Fitting a nanobody to the helical face of a YCII-related protein

A surface that mixes charged, polar and oily side chains poses a chemical problem: a binder has to cover the nonpolar parts without leaving the polar groups beside them short of partners. The largely helical site on this bacterial YCII-related domain-containing protein was such a surface. Nothing was tested at the bench, and all structures and effects on binding described here are computed predictions.

Target sequence: MFIANLTYVKEISEVDRFINEHNAFLDRFYAADKFICSGRKVPRTGGIILINAKDRTELDEIIAQDPFFQNGVAKYEIIEFAPTKFAPEFWRLFGE

Starting nanobody, numbered sequentially along the chain: QVQLQESGGGLVQAGGSLRLSCAASGSTVSKGSVTWYRQAPGKQREWVATMLSSGSIFYASSVEGRFTLSRDNAKNTVYLQMNSLKPEDTAVYYCNLFEGMQLYWGQGTQVTVSS

Here is the predicted structure of the unmutated complex.
């Protein structure tokens, strides 16, 4: 499982030009059961996405779809971890 | 050096079909992910469909059931079969390849659907 830590590298006004396309990207991968949750960092310096991708290759290919990545308005940092405990509702996202 | 060439665009009547091709040189489409985007005049670029290197395929809801992605590894080409075309499908269609941590774009091919 992966945590994507996005950090904005442009002004918020520039980031906001792509926010609708970014939200469509998120919706796509929520519908595909790849994204578990996401949100803005507090303060608003970027965002976090919790990602259930098969491996780093799939993760990188998913990230490449993000308009924030494509337009250079955010930098991605990736943390991989092996989950060992789950809230009951999370288990449905790891397959059967 | 990687190059992408889109082809297969043109003028078609509503309800008709077209097949777009994205041919790659200098890279291998099966080792990367290929995405189709489209952009109509005065509108933001819209995601259409993606094939991951694994072969997993995702479609935009506006085209699901009408458009089909496929890959021919021998020709190093990805196809977008577009059926039941509507006037709102009119756009320039671009392919994008993500391979080797790099993004590559084609020049686009025009699709025009008349009513």
């Amino acid at each position: 499982m992966f945590i994507a830590n996005l950090t904005y590298v442009k002004e918020i006004s520039e980031v906001d030009r792509f926010i609708n396309e970014h939200n469509a990207f998120l919706d796509r991968f929520y519908a595909a059961d790849k994204f578990i949750c996401s949100g803005r960092k507090v303060p608003r310096t970027g965002g976090i996405i919790l990602i259930n991708a098969k491996d780093r290759t799939e993760l990188d290919e998913i990230i490449a779809q993000d308009p924030f990545f494509q337009n250079g308005v955010a930098k991605y940092e990736i943390i991989e971890f092996a989950p060992t405990k789950f809230a009951p509702e999370f288990w449905r996202l790891f397959g059967e | 050096q990687v190059q992408l060439q889109e082809s297969g665009g043109g003028l078609v009547q509503a309800g008709g079909s077209l097949r777009l091709s994205c041919a790659a040189s200098g890279s291998t489409v099966s080792k990367g992910s290929v995405t189709w985007y489209r952009q109509a005049p005065g509108k933001q670029r819209e995601w259409v469909a993606t094939m991951l290197s694994s072969g997993s395929i995702f479609y935009a809801s506006s085209v699901e059931g009408r458009f089909t992605l496929s890959r021919d590894n021998a020709k190093n080409t990805v196809y977008l079969q577009m059926n039941s075309l509507k006037p709102e499908d009119t756009a320039v269609y671009y392919c994008n390849l993500f391979e080797g941590m790099q993004l590559y774009w084609g020049q686009g091919t025009q699709v025009t659907v008349s009513s």

At the start, the binder's Ser33 in CDR1 rested against target Glu61. In CDR2, Ser53 hydrogen-bonded to that glutamate and Thr50 to target Gln65, while Leu52 and Phe58 touched target Glu58 and Ala32, respectively. The CDR3 residues Phe98, Met101 and Leu103 lay along the target between Asp60 and Gln70. From the framework, Tyr37 and Arg45 hydrogen-bonded to target Gln70, and Trp47 leaned on target Arg28. Each variant was built from and compared with the reference, the best design up to that point.

S33G+T50M+S53N was predicted to be severely damaging, and the variant could not be placed reliably on the target. Methionine cannot reproduce the hydroxyl hydrogen bond of Thr50 to target Gln65, and the other substitutions altered both serines at target Glu61. Any of the three could have been responsible.

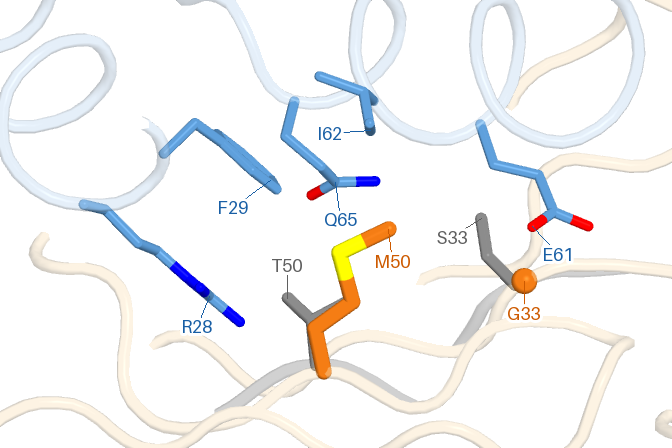
T50M and S33G near target Glu61, Ile62 and Gln65, with old side chains in gray, new ones in orange and target residues in blue. The close-ups each come from a single predicted structure, whose polar contacts are dashed; the text counts only contacts that most of the models share.

With S33D+F58M+F98Y, the modelled interaction got much weaker, leaving no dependable binding geometry. Asp33 would bring a negative charge next to target Glu61, and Tyr98 would add a hydroxyl where Phe98 had covered target Asp60, Glu61 and Ala64. Charge repulsion was plausible but could not be separated from the other changes.

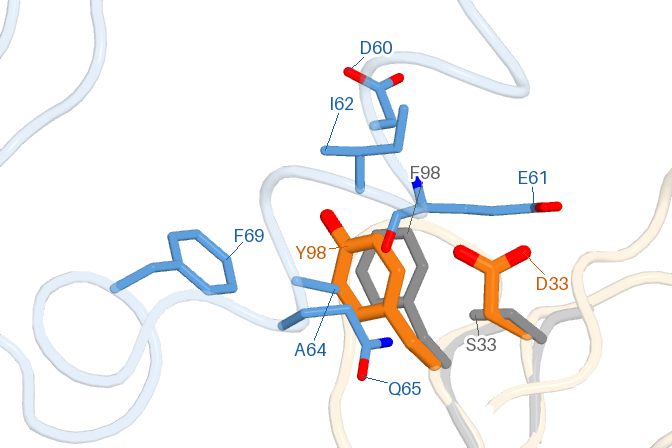
F98Y and S33D laid onto the reference pose, near target Asp60, Glu61 and Ala64.

S33N alone was predicted to be highly damaging. No convincing complex formed, even though asparagine is neutral and can donate hydrogen bonds. Its extra bulk may not have fitted where serine met target Glu61.

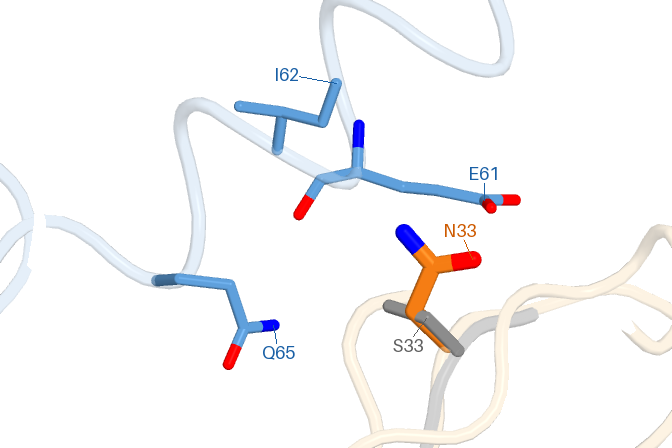
S33N laid onto the reference pose, beside target Glu61, Ile62 and Gln65.

S53G made the modelled interaction far weaker. Ser53 had held target Glu61 through both its backbone and its hydroxyl, and without the side chain the binder's position became uncertain. The hydroxyl bond probably mattered, although glycine may also have loosened the loop.

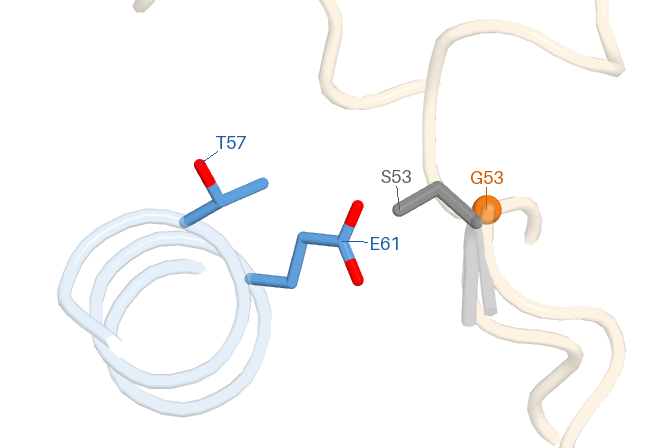
S53G beside target Thr57 and Glu61.

The prediction for S33L was also severely damaging, with no trustworthy pose. Since a nonpolar side chain fared as poorly against target Glu61 as the similarly sized asparagine, limited room seemed a likelier explanation than polarity.

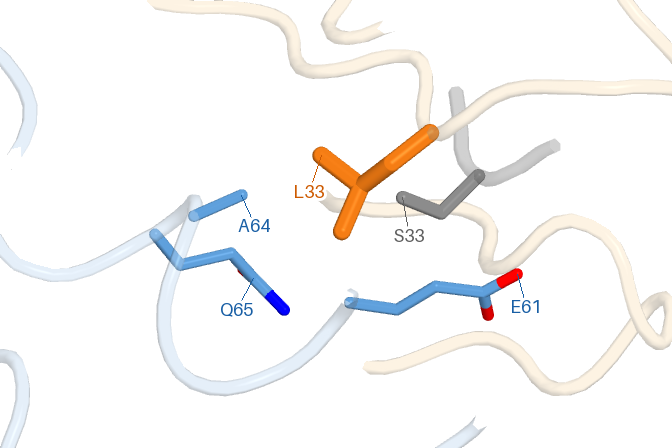
S33L beside target Glu61, Ala64 and Gln65.

S53H+S54N+F58M gave a weaker modelled interaction, though the complex held together. His53 kept the backbone bond to target Glu61 but merely rested against it in place of the side-chain bond. Asn54 lost the faint touch of Ser54 on target Glu58, and Met58 met target Phe29 instead of Ala32. Elsewhere, the binder's Leu52 left target Glu58 and its Trp105 reached target Gln70. The missing hydroxyl was again a suspect, but was not isolated here.

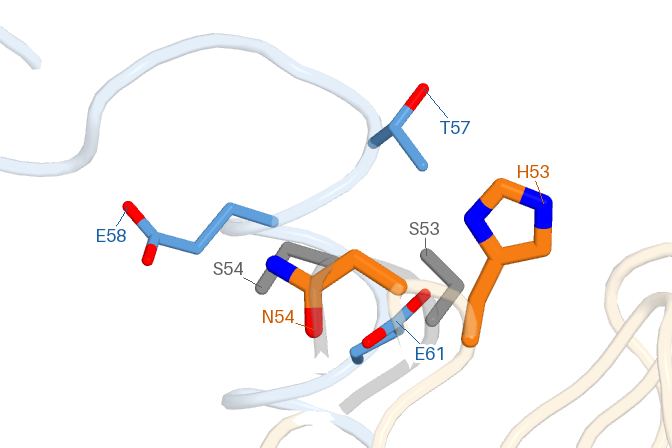
S53H and S54N near target Thr57, Glu58 and Glu61.

For S53W+L103P, the modelled interaction got far weaker and no pose was credible. Tryptophan replaced the hydroxyl bonded to target Glu61 with a large ring system. Proline removed the leucine that had lain against target Phe69 and Gln70, and may also have distorted CDR3.

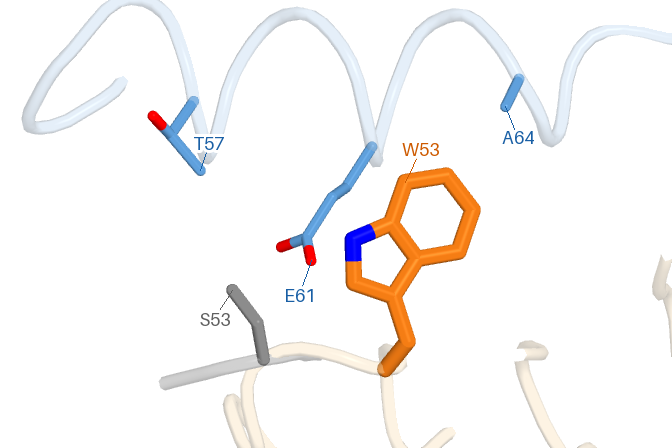
S53W near target Thr57, Glu61 and Ala64.

S53M was predicted to be very damaging by itself, leaving the binder without a settled position. Methionine cannot donate a side-chain hydrogen bond to target Glu61. Together with the glycine result, this suggested that position 53 needed a well-placed donor.

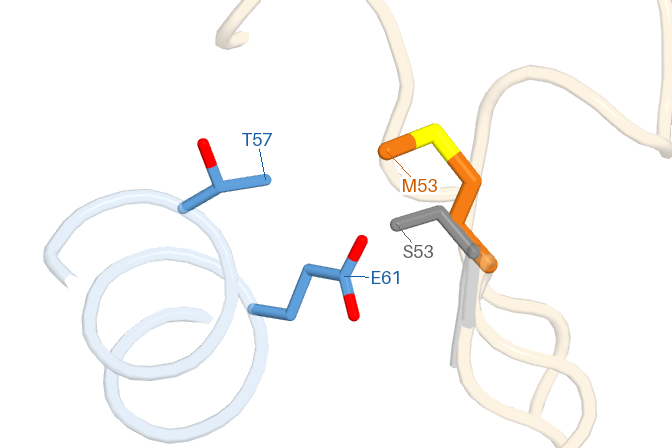
S53M beside target Thr57 and Glu61.

L52I+F58A+L103D weakened the modelled interaction sharply. The substitutions reshaped the side chain at target Glu58, removed the ring at target Ala32, and put a charge beside target Phe69. Lost nonpolar coverage might explain the result, but with no reliable structure the contributions stayed unresolved.

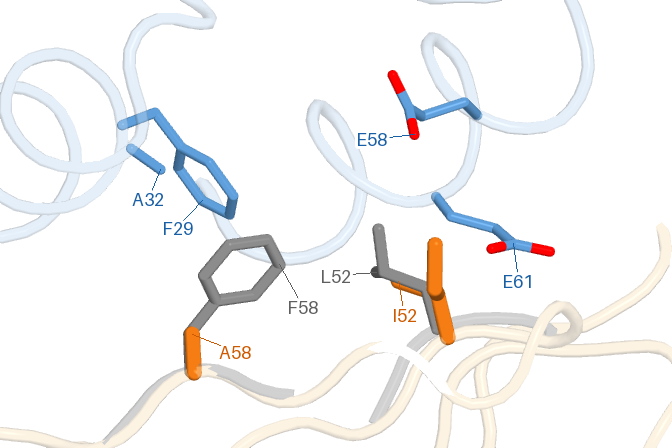
L52I and F58A laid onto the reference pose, near target Phe29, Ala32, Glu58 and Glu61.

Under S33H, the modelled interaction became much weaker and the binding mode was undefined. Histidine was another enlargement of the side chain facing target Glu61, adding to the evidence for a cramped position.

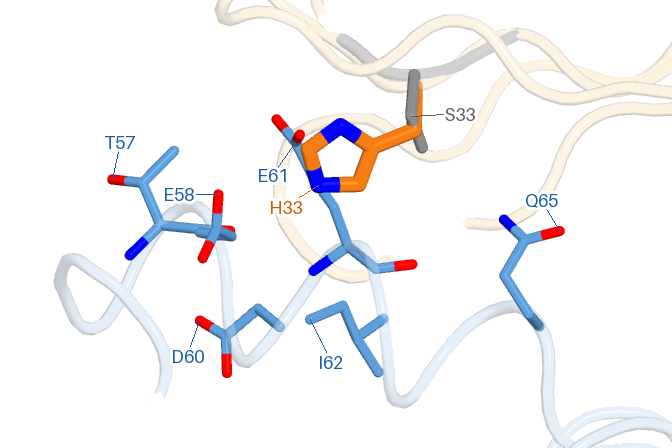
S33H laid onto the reference pose, among target residues including Glu61, Ile62 and Gln65.

S56D was predicted to be advantageous. Ser56 had made no lasting contact, whereas Asp56 formed a salt bridge with Lys54, in a loop of the target. The new carboxylate also came near target Glu58, so the attraction apparently outweighed that repulsion. This variant became the reference.

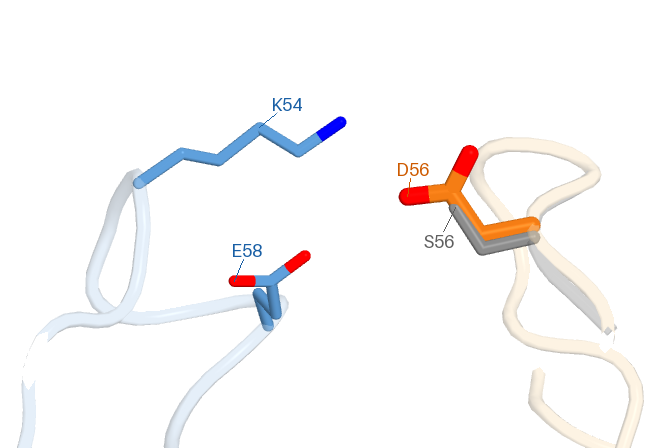
S56D with target Lys54 and Glu58.

D56E+F98L was predicted to be severely damaging, and the complex could no longer be modelled with confidence. Glutamate kept the charge but lengthened the side chain that had paired with target Lys54. Leucine removed the flat ring spanning target Asp60, Glu61 and Ala64. Both changes look conservative, yet either could have spoiled the fit.

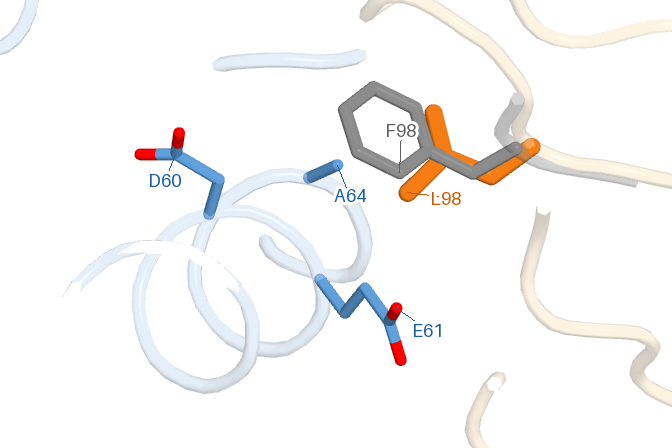
F98L near target Asp60, Glu61 and Ala64.

With S53P+D56L+L103F, the modelled interaction got far weaker and no clear pose remained. Proline has neither the hydroxyl nor the backbone NH that serine could offer target Glu61. Leu56 could not form the salt bridge to target Lys54, and Phe103 added bulk near target Phe69. Each was a possible cause.

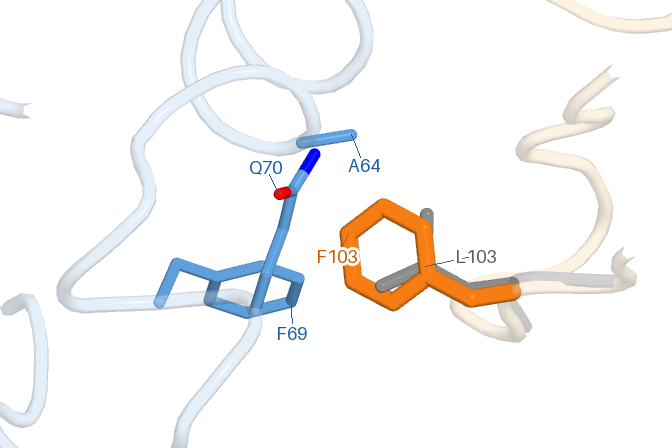
L103F laid onto the reference pose, near target Ala64, Phe69 and Gln70.

L52A+F58V was predicted to be tolerated, scarcely differing from the reference. Ala52 only grazed target Glu61, and Val58 made no consistent contact. The binder's Asp56 lost both its salt bridge and its proximity to target Glu58, while Thr50 lay less closely against target Gln65 and gained a hydrogen bond to target Arg28. The binder's Gln44 and Trp105 reached target Glu21 and Gln70, respectively. These gains may have offset the losses, and the reference was kept.

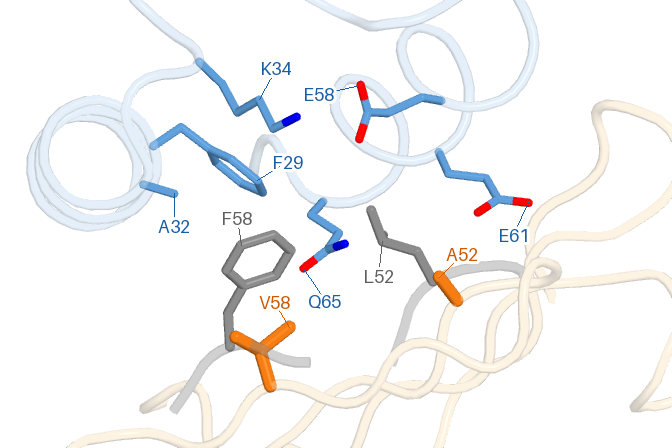
L52A and F58V near target Phe29, Ala32, Glu58 and Glu61.

L52F+I57L made the modelled interaction stronger. Where Leu52 had touched only target Glu58, Phe52 also reached target Phe29, Glu61 and Ile62, and the binder's Arg45 gained a salt bridge with target Glu21. Position 57 stayed clear of the target before and after. The ring's cover of the nonpolar Phe29 and Ile62 was an appealing explanation, though an indirect effect of Leu57 could not be excluded. Both substitutions joined Asp56 in the reference.

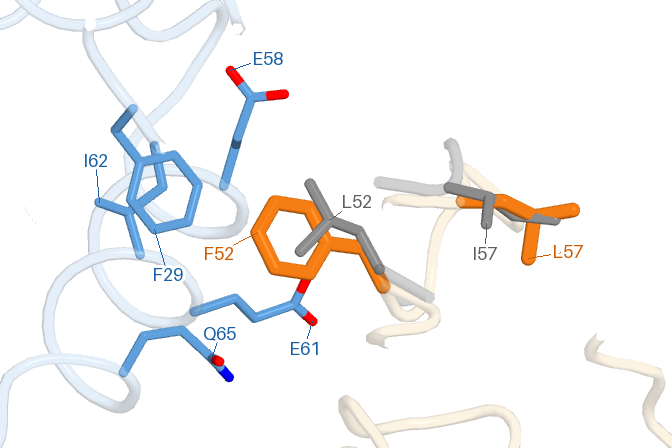
L52F and I57L, with target Phe29, Glu58, Glu61 and Ile62.

G32Y+T35R was predicted to be heavily damaging, with no believable placement of the binder. Its Gly32 had just brushed target Glu61, and its Thr35 had hydrogen-bonded to target Gln65. Both replacements were much larger and may have crowded the helix, despite arginine's potential attraction to an acidic surface.

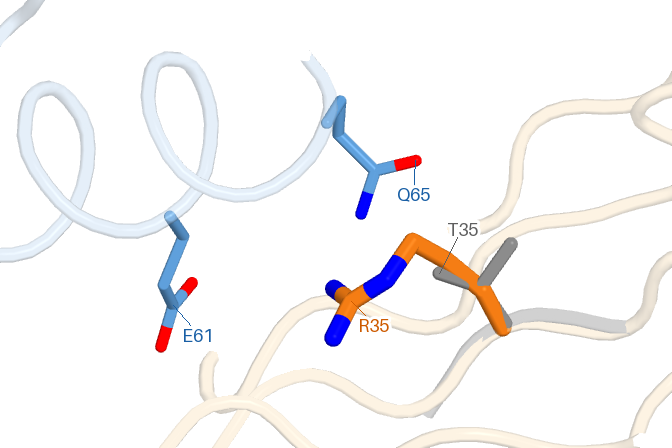
T35R laid onto the reference pose, near target Glu61 and Gln65.

For S33A+F58L+M101G, the modelled interaction got stronger. Ala33 still lay against target Glu61, showing that a hydroxyl was not required there. Leu58 kept the contact with target Ala32 and added Phe29, while Gly101 gave up the methionine's contact with target Asp60. Leucine may have fitted the nonpolar patch better, but no substitution could be credited alone. All three were carried into the reference.

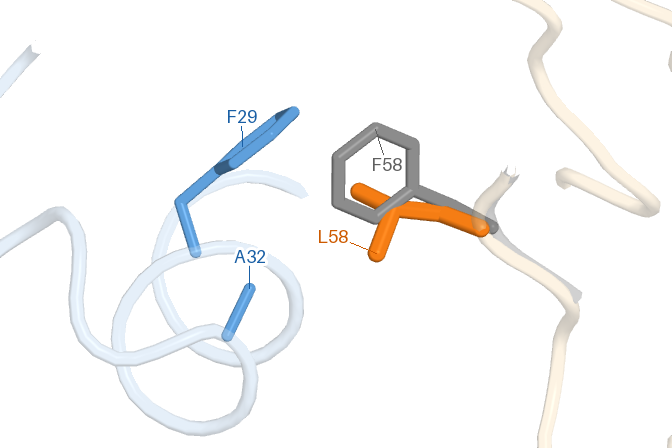
F58L beside target Phe29 and Ala32.

A33K+L103H left the modelled interaction much weaker and the pose unresolved. Lysine could in principle pair with target Glu61, but it put a long side chain at an apparently tight position. Histidine also brought polarity to the leucine's place beside target Phe69 and Gln70, so the cause remained ambiguous.

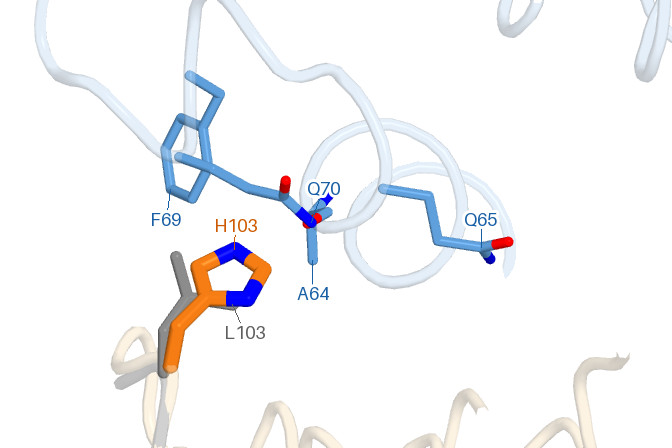
L103H laid onto the reference pose, near target Ala64, Phe69 and Gln70.

The best design overall carried S33A+L52F+S56D+I57L+F58L+M101G. Its interface was modelled with confidence, and its predicted interaction was far stronger than that of the starting nanobody.

Final sequence: QVQLQESGGGLVQAGGSLRLSCAASGSTVSKGAVTWYRQAPGKQREWVATMFSSGDLLYASSVEGRFTLSRDNAKNTVYLQMNSLKPEDTAVYYCNLFEGGQLYWGQGTQVTVSS

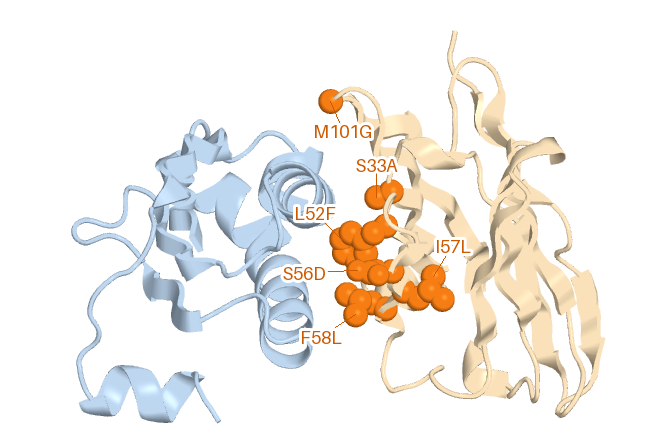
The whole final complex, with the target in pale blue, the binder in pale orange and side chains that differ from the start as orange spheres.

Against this target, the predictions favor small side chains around its Glu61: alanine or serine at binder position 33, and serine at 53, bonding through both backbone and hydroxyl. They favor aspartate at binder position 56, opposite target Lys54. Nonpolar cover for target Phe29, Ala32 and Ile62 came from Phe52 and Leu58, although smaller residues at that pair of positions were tolerated in an earlier design.

The favored design also kept Thr50 bonded to target Gln65, Tyr37 and Arg45 bonded to target Gln70, and Trp47 against target Arg28, with Arg45 also pairing with target Glu21. Phe98 covered target Asp60, Glu61 and Ala64, Leu103 covered target Phe69 and Gln70, and Trp105 lay against that same glutamine. The binder's Met101 was dispensable in the combination tested.

The predictions argue most clearly against enlarging binder position 33 or replacing Ser53. Every variant that altered the binder's Gly32, Thr35, Thr50, Phe98 or Leu103 also fared much worse in the models, but always with other substitutions present, so the case for preserving those residues is less certain.